# Nanobody variants against a DUF3870 protein

The starting design is a nanobody (VHH) that sits across helices and strands of its target, a DUF3870 domain-containing protein from Sporomusaceae.

Target sequence: MVDENIVLFSGYAKLPSGTVSAEVYKVMALVVLIDIRTGTIIEADCTLSTRLSERFVLAMLVGKNIQNDNIALIEQINLQYQGAAKKAIINALRIISAKYSLYLQERQKMS

Starting nanobody: QVQLVESGGGSVQAGGSLRLSCAASGYTDSIILYGWFRQAPGKEREGVAALFRDLGDTMYADSVKGRFTVSLDNAKNTVYLQMNSLKPEDTALYYCAALDPALLVDPGYRDYSYWGQGTQVTVSA

The two are predicted to dock like this:
């Protein structure tokens, strides 16, 4: 059984595709394990085209705080990830942050 | 430059239903998520529901799961909150909010970029 303080969050965002229709956009998933006691990202995974791209993104996220480091992470991705998935990664991260905030709100009510 | 206008609030007896609307106008293309929040007198504002625009994923506070449904009409740029099986504890001022990631580069964390003025929901026992 995993530590009850480690919770998985996911964010999805559309990637640009070779077609012009929004209905055929590819989807990128970003998945993180967060220690909800601190907000620290313990592990991350994503669905990018290459293992190098995946490892690069994961290295930026692991060890960071989903609440306190959110802006700095977005800026780092903006500067250092010069690939087609840049916006998708940022959007997925914002979605995860929003999900995490709601999760904490509900968890605090359970005491 | 996004404006959010809520409507559909009112008074209803416990067990009743209401549907809230949030009309979004202006430059909405960069909005990635819409949220519904509520604030009861003397309490902190809390998240109720969220709709993640690209894939339509939804998330709900535990207290409203199974009773409330958030949806989006893209043609009207209008977000809805269908509230069924209402309880007195649902009485609150309800706000619509929208998140533009470009406007949250600053230290706003998870705060939404735009907020409506709110619409009152009152549920009588």
């Amino acid at each position: 059984m995993v530590d009850e303080n480690i919770v998985l969050f996911s964010g999805y965002a559309k990637l640009p595709s070779g077609t012009v229709s929004a209905e055929v956009y590819k989807v990128m998933a970003l998945v993180v394990l967060i220690d909800i006691r601190t907000g620290t990202i313990i592990e991350a995974d994503c669905t990018l085209s290459t293992r190098l791209s995946e490892r690069f993104v994961l290295a930026m996220l692991v060890g960071k705080n989903i609440q306190n480091d959110n802006i700095a992470l977005i800026e780092q991705i903006n500067l250092q990830y010069q690939g087609a998935a840049k916006k998708a990664i940022i959007n997925a991260l914002r979605i995860i942050s929003a999900k995490y905030s709601l999760y904490l709100q509900e968890r605090q009510k359970m005491s | 430059q996004v404006q959010l206008v809520e409507s559909g609030g009112g008074s209803v007896q416990a067990g009743g239903s209401l549907r809230l609307s949030c009309a979004a106008s202006g430059y909405t293309d960069s909005i990635i998520l819409y949220g519904w929040f509520r604030q009861a007198p003397g309490k902190e504002r809390e998240g109720v529901a969220a709709l993640f625009r690209d894939l339509g994923d939804t998330m709900y506070a535990d207290s409203v799961k199974g009773r409330f449904t958030v949806s989006l009409d893209n043609a009207k740029n209008t977000v809805y909150l269908q509230m069924n099986s209402l309880k007195p504890e649902d009485t609150a001022l309800y706000y619509c909010a929208a998140l533009d990631p470009a406007l949250l580069v600053d230290p706003g964390y998870r705060d939404y970029s735009y907020w409506g003025q709110g619409t009152q929901v009152t549920v009588s026992a």

Numbering runs sequentially along each chain, without an antibody scheme. On the helices, binder I32 (CDR1) touches target N91 and R94, binder L99 (CDR3) meets that same arginine, and binder F52 and M59 (CDR2) together cover target I95, K99 and L102. On the strands, binder D54 and L55 reach target Y12, K14 and V27. The framework adds polar contacts with target Q105, E106 and K109.

All structures and binding effects described here are computed predictions, not laboratory measurements. Each step edits the running best, and its edits carry forward only if the variant ranks higher.

## Step 1

Problem: What does L55→F + R110→N do, in CDR2 and CDR3?

Solution: Predicted binding is stronger, and both edits carry forward. Leucine touches target Y12 and V27, while the broader phenylalanine ring also covers A13, K14 and Y25. Binder P101 gains a backbone hydrogen bond to target R94. Neither residue at binder position 110 holds a lasting contact, so the ring is the likelier cause, though it is not tested alone.

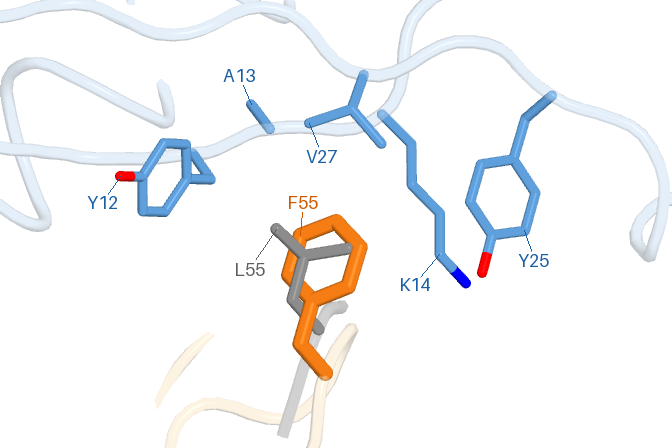
L55→F beside target Y12, A13, K14, Y25 and V27, with the old side chain gray, the new one orange and target residues blue. Only one of the repeated predictions is pictured each time, with dashes for its possible hydrogen bonds; the text follows the consensus of the predictions, so the two can differ.

## Step 2

Problem: How does F55→P + P101→A + D111→V fare?

Solution: It ranks far lower, with no reliable placement on the target. The edits remove the ring on the strands, a CDR3 proline lying against target N91, and a CDR3 carboxylate at a position that hydrogen-bonds to target S97. Any of these could matter.

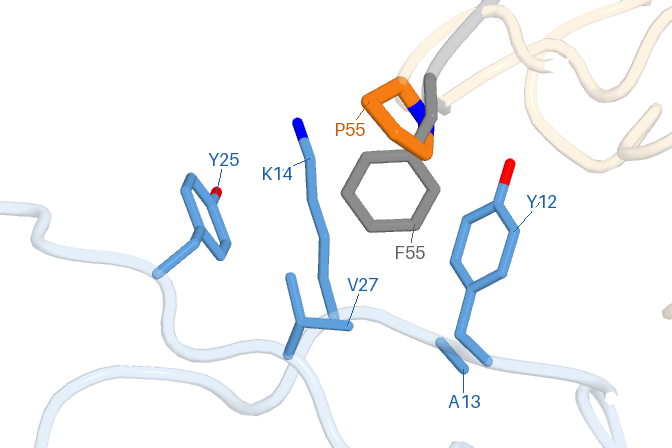
F55→P with target Y12, A13, K14, Y25 and V27.

## Step 3

Problem: What follows from L99→Y in CDR3?

Solution: The edit is expected to hurt badly. Leucine rests against target R94, whereas the tyrosine variant has no trustworthy pose. A larger, rigid ring may not fit there.

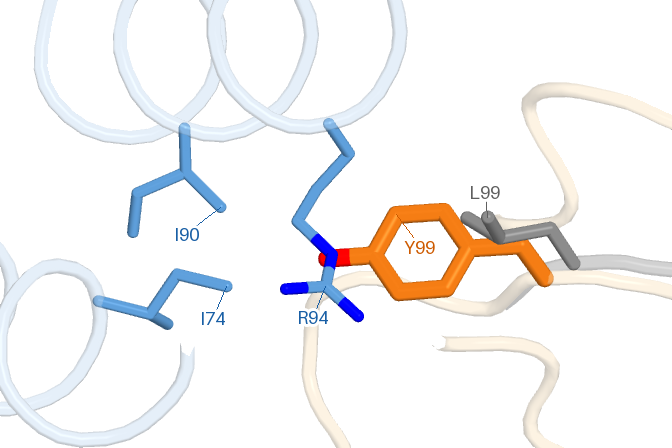
L99→Y near target I74, I90 and R94.

## Step 4

Problem: How does F55→M in CDR2 compare?

Solution: It is far inferior by the score. Phenylalanine spreads over the target strands around Y12, but with methionine the binding mode is uncertain. Since leucine also supports a pose, methionine's flexible, unbranched shape may be the difficulty.

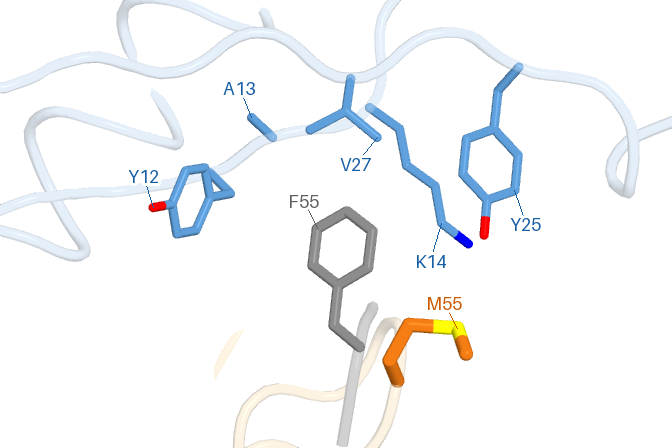
F55→M overlaid on the earlier pose, with target Y12, A13, K14, Y25 and V27.

## Step 5

Problem: What is the effect of I32→H in CDR1?

Solution: Predicted binding is much weaker. Isoleucine lies against target N91, and the histidine variant cannot be placed reliably. A flat, polar ring is probably a poor substitute for a branched hydrocarbon here.

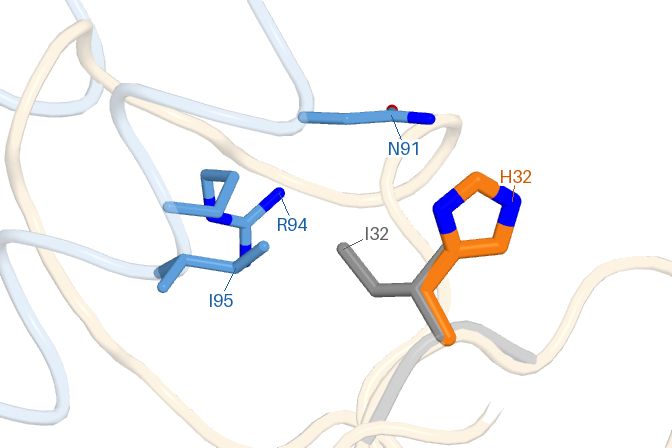
I32→H overlaid on the earlier pose, near target N91, R94 and I95.

## Step 6

Problem: Where does V105→L + P107→S, both in CDR3, rank?

Solution: The pair is predicted to be harmless, ranking about level, and the running best stays. Binder position 105 only grazes target I71 either way, and serine gives up proline's contact with that residue. This contact appears to contribute little.

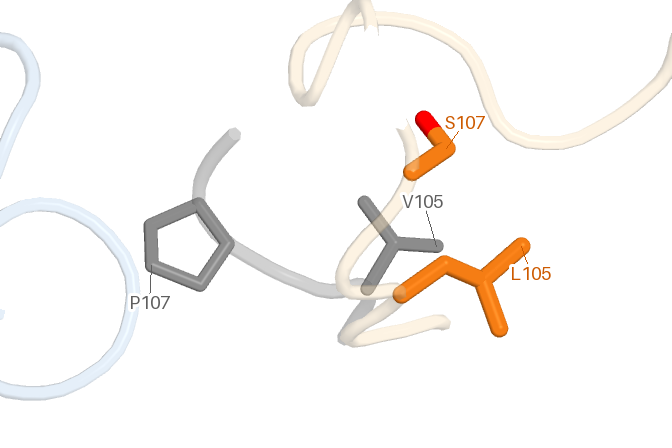
V105→L + P107→S, with the old binder overlaid on the new pose and no target residue near enough to draw.

## Step 7

Problem: What happens with D54→E + M59→Y + D111→R?

Solution: The variant ranks far lower and lacks a dependable pose. In the running best, D54 touches target K14, M59 lies on target K99 and L102, and D111 hydrogen-bonds to target R94 and S97. Arginine might be repelled by the nearby positive charges, but the edits cannot be separated here.

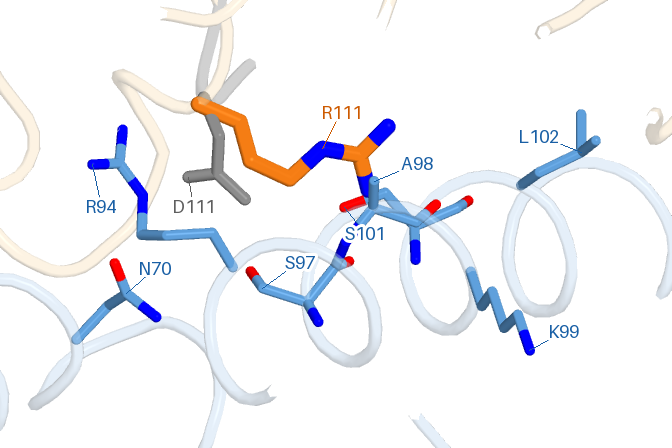
D111→R overlaid on the earlier pose, among target residues including R94, S97, A98 and S101.

## Step 8

Problem: What does D54→E + F55→V + M59→Y do to predicted binding?

Solution: It is much weaker, and no clear arrangement emerges. These CDR2 edits alter residues facing both the strands and the helix around target K99. Valine may be too short to replace the ring, although either companion edit could be responsible.

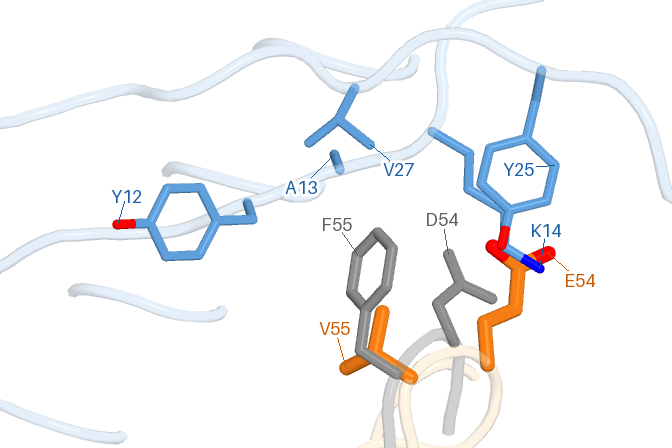
F55→V + D54→E overlaid on the earlier pose, with target Y12, A13, K14, Y25 and V27.

## Step 9

Problem: How does D54→E fare alone?

Solution: It is superior by the score and joins the running best. Glutamate keeps aspartate's contact with target K14 and adds a hydrogen bond to that residue's backbone. The charge is unchanged, so the extra methylene probably supplies the reach.

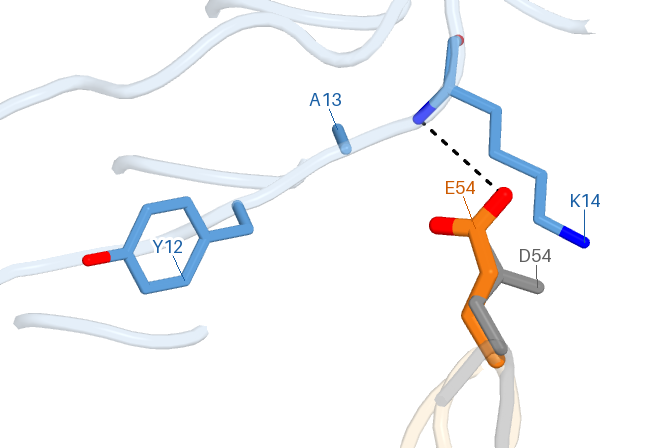
D54→E beside target Y12, A13 and K14.

## Step 10

Problem: How does M59→Y fare alone?

Solution: It is predicted to be very harmful. Methionine fits against target K99 and L102, while tyrosine leaves the pose unresolved, perhaps because its ring cannot bend to that surface. This edit could account for steps 7 and 8, without clearing their edits at binder positions 111 and 55.

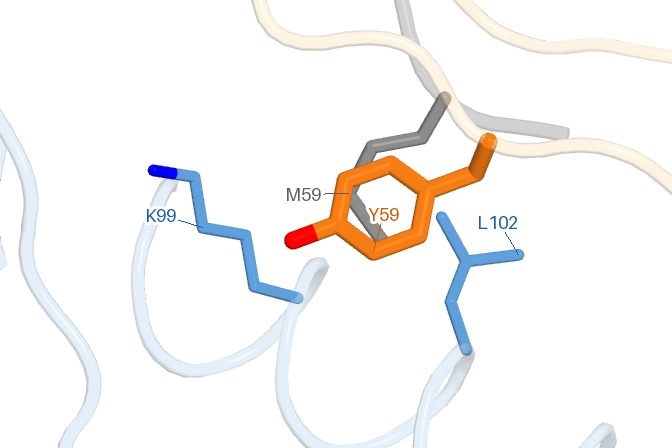
M59→Y beside target K99 and L102.

## Step 11

Problem: What comes of L104→W in CDR3?

Solution: The variant ranks lower. Leucine touches target I74 and E75, tryptophan adds target I71, and binder F55 picks up target Y25. These added contacts do not explain the decline.

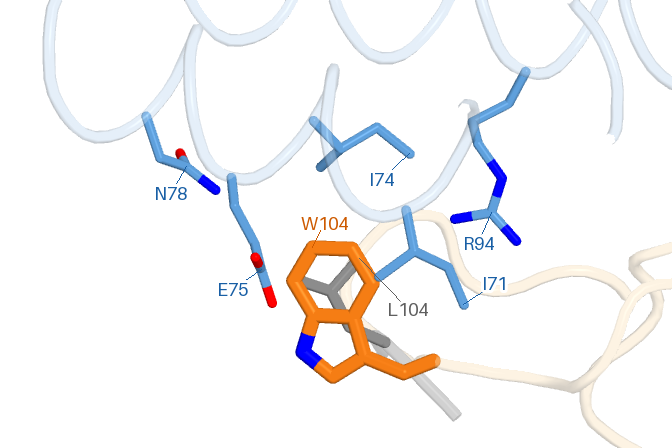
L104→W among target I71, I74, E75, N78 and R94.

## Step 12

Problem: How does L33→F + F55→L + Y109→G, one edit per CDR, compare?

Solution: The set is predicted to be helpful and carries forward. Binder L33 only brushes target A98, whereas F33 lies against R94, I95 and A98. Binder D57 gains a salt bridge to target K99, and binder M59 reaches target Y103.

In exchange, binder position 55 keeps only target Y12, binder L104 leaves target E75, and binder D111 loses its backbone hydrogen bond to target R94. Binder position 109 has no lasting contact either way. Better filling of the helix face plausibly outweighs these losses, though no edit is isolated.

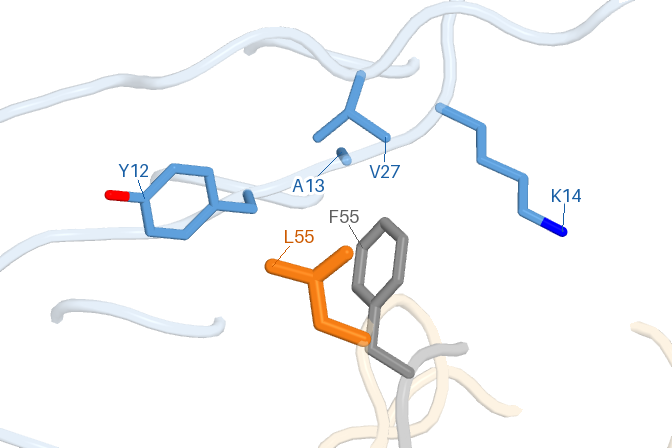
F55→L with target Y12, A13, K14 and V27.

## Step 13

Problem: What is the effect of I32→V + D111→I?

Solution: Predicted binding is far weaker. Binder position 32 shifts from target N91 to I95. Isoleucine at 111 trades aspartate's hydrogen bonds with target S97 and S101 for a backbone bond to R94, and its nonpolar side chain cannot pair with serine hydroxyls. Binder F33 also loses target R94 and I95, and binder E54 loses its hydrogen bond, suggesting a wider disturbance.

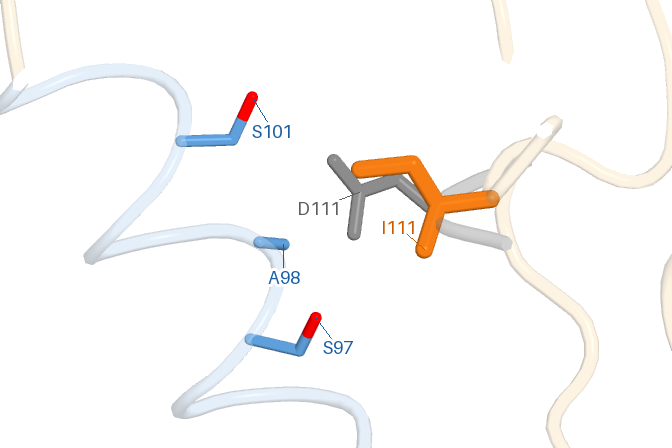
D111→I beside target S97, A98 and S101.

## Step 14

Problem: Where does F33→L + L99→F + D111→I rank?

Solution: It ranks far lower, with no credible docking. The edits remove the ring on target I95 and A98, add bulk beside target R94, and take away the partner of target S97 and S101. The last two echo steps 3 and 13, but each edit's share is unknown.

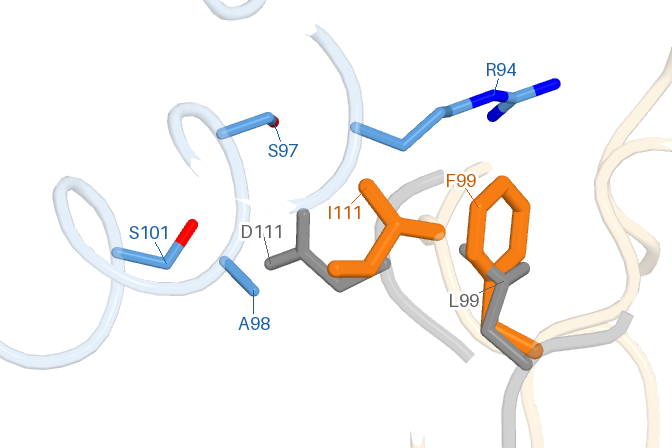
D111→I + L99→F with target R94, S97, A98 and S101.

## Step 15

Problem: What does F33→A + D57→Y do, in CDR1 and CDR2?

Solution: The pair is expected to hurt. Alanine retains none of the ring's helix contacts, and tyrosine touches target K99 but cannot form aspartate's salt bridge. Binder M59 also loses target Y103. A new backbone hydrogen bond from binder D100 to target R94 apparently does not compensate.

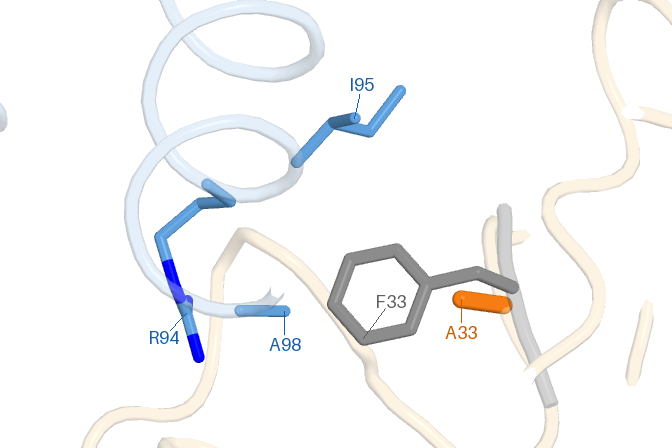
F33→A beside target R94, I95 and A98.

## Step 16

Problem: What follows from I32→V + E54→D + V105→T?

Solution: The variant is far inferior by the score. The shorter aspartate keeps target Y12 but loses A13 and K14, hydrogen bond included, consistent with step 9. Binder V32 adds target I95, and binder position 105 stays marginal. Binder D111 loses its bond to target S97, while binder P101 and L104 gain target R94 and E75, respectively. As in step 13, binder F33 loses target R94 and I95, hinting that V32 unsettles its neighbor.

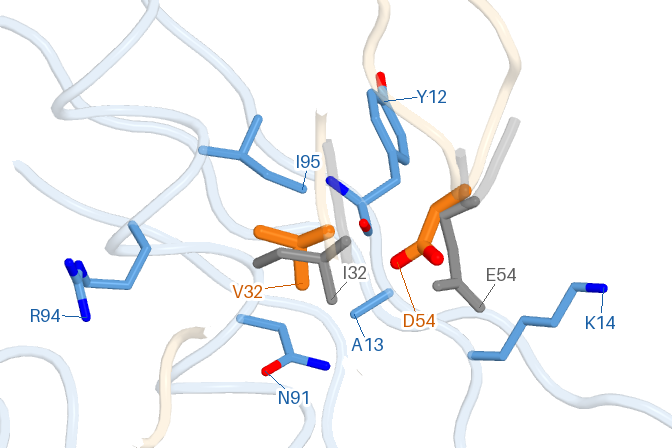
E54→D + I32→V with target Y12, A13, K14, N91, R94 and I95.

## Step 17

Problem: How does F52→Q + L103→Y, in CDR2 and CDR3, fare?

Solution: It is predicted to be very harmful, leaving the binder's placement uncertain. Binder F52 normally covers target I95 and K99, and binder L103 makes a backbone hydrogen bond to target R94. Polar glutamine may suit the hydrophobic contact poorly, or tyrosine may displace the loop.

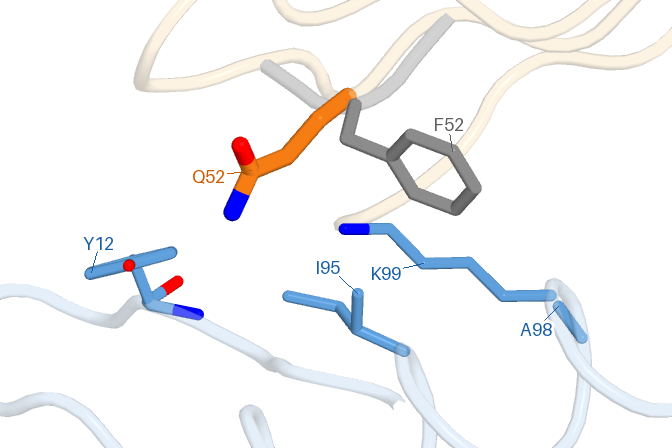
F52→Q overlaid on the earlier pose, with target Y12, I95, A98 and K99.

## Step 18

Problem: What happens with L55→A + L104→I?

Solution: Predicted binding is much weaker. The edited positions still touch target Y12 and I71, respectively, but binder E54 loses its hydrogen bond to target K14. Binder L55 may help position its neighbor, though the contacts only partly explain so large a drop.

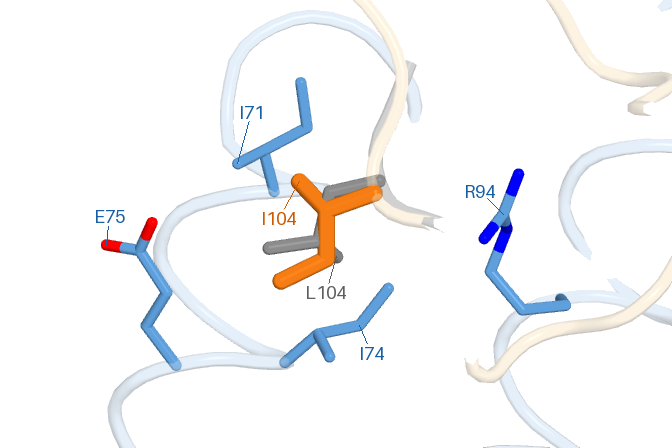
L104→I near target I71, I74, E75 and R94.

## The resulting design and what the target favors

The overall best comes from step 12 and ranks far above the start. It carries L33→F + D54→E + Y109→G + R110→N, with position 55 back at leucine.

Final nanobody: QVQLVESGGGSVQAGGSLRLSCAASGYTDSIIFYGWFRQAPGKEREGVAALFRELGDTMYADSVKGRFTVSLDNAKNTVYLQMNSLKPEDTALYYCAALDPALLVDPGGNDYSYWGQGTQVTVSA

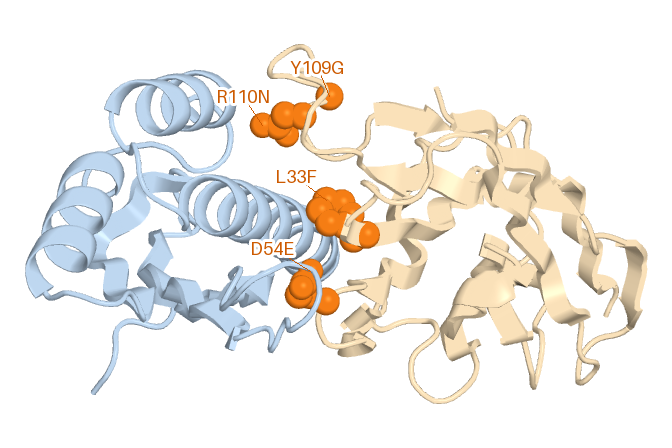
The final complex, with the target pale blue, the binder pale orange and side chains that differ from the start as orange spheres.

The predictions favor hydrophobic cover along the target helix from N91 to Y103: isoleucine at binder position 32, phenylalanines at 33 and 52, flexible methionine at 59 and leucine at 99. Leucine also suits binder position 104 near target I71, and either leucine or phenylalanine serves at binder position 55 on the strands.

They also favor acidic side chains within reach of polar partners: binder E54 for the backbone of target K14, binder D57 for target K99, and binder D111 for target S97 and S101. Support for binder positions 33, 52, 57 and 111 comes only from combined edits and is less certain.

The models disfavor histidine at binder position 32, methionine at 55, tyrosine at 59 or 99, and tryptophan at 104. Added bulk or contact is not enough, and predicted binding is strongest when hydrophobic side chains fit while the hydrogen bonds to the strand and serines stay intact.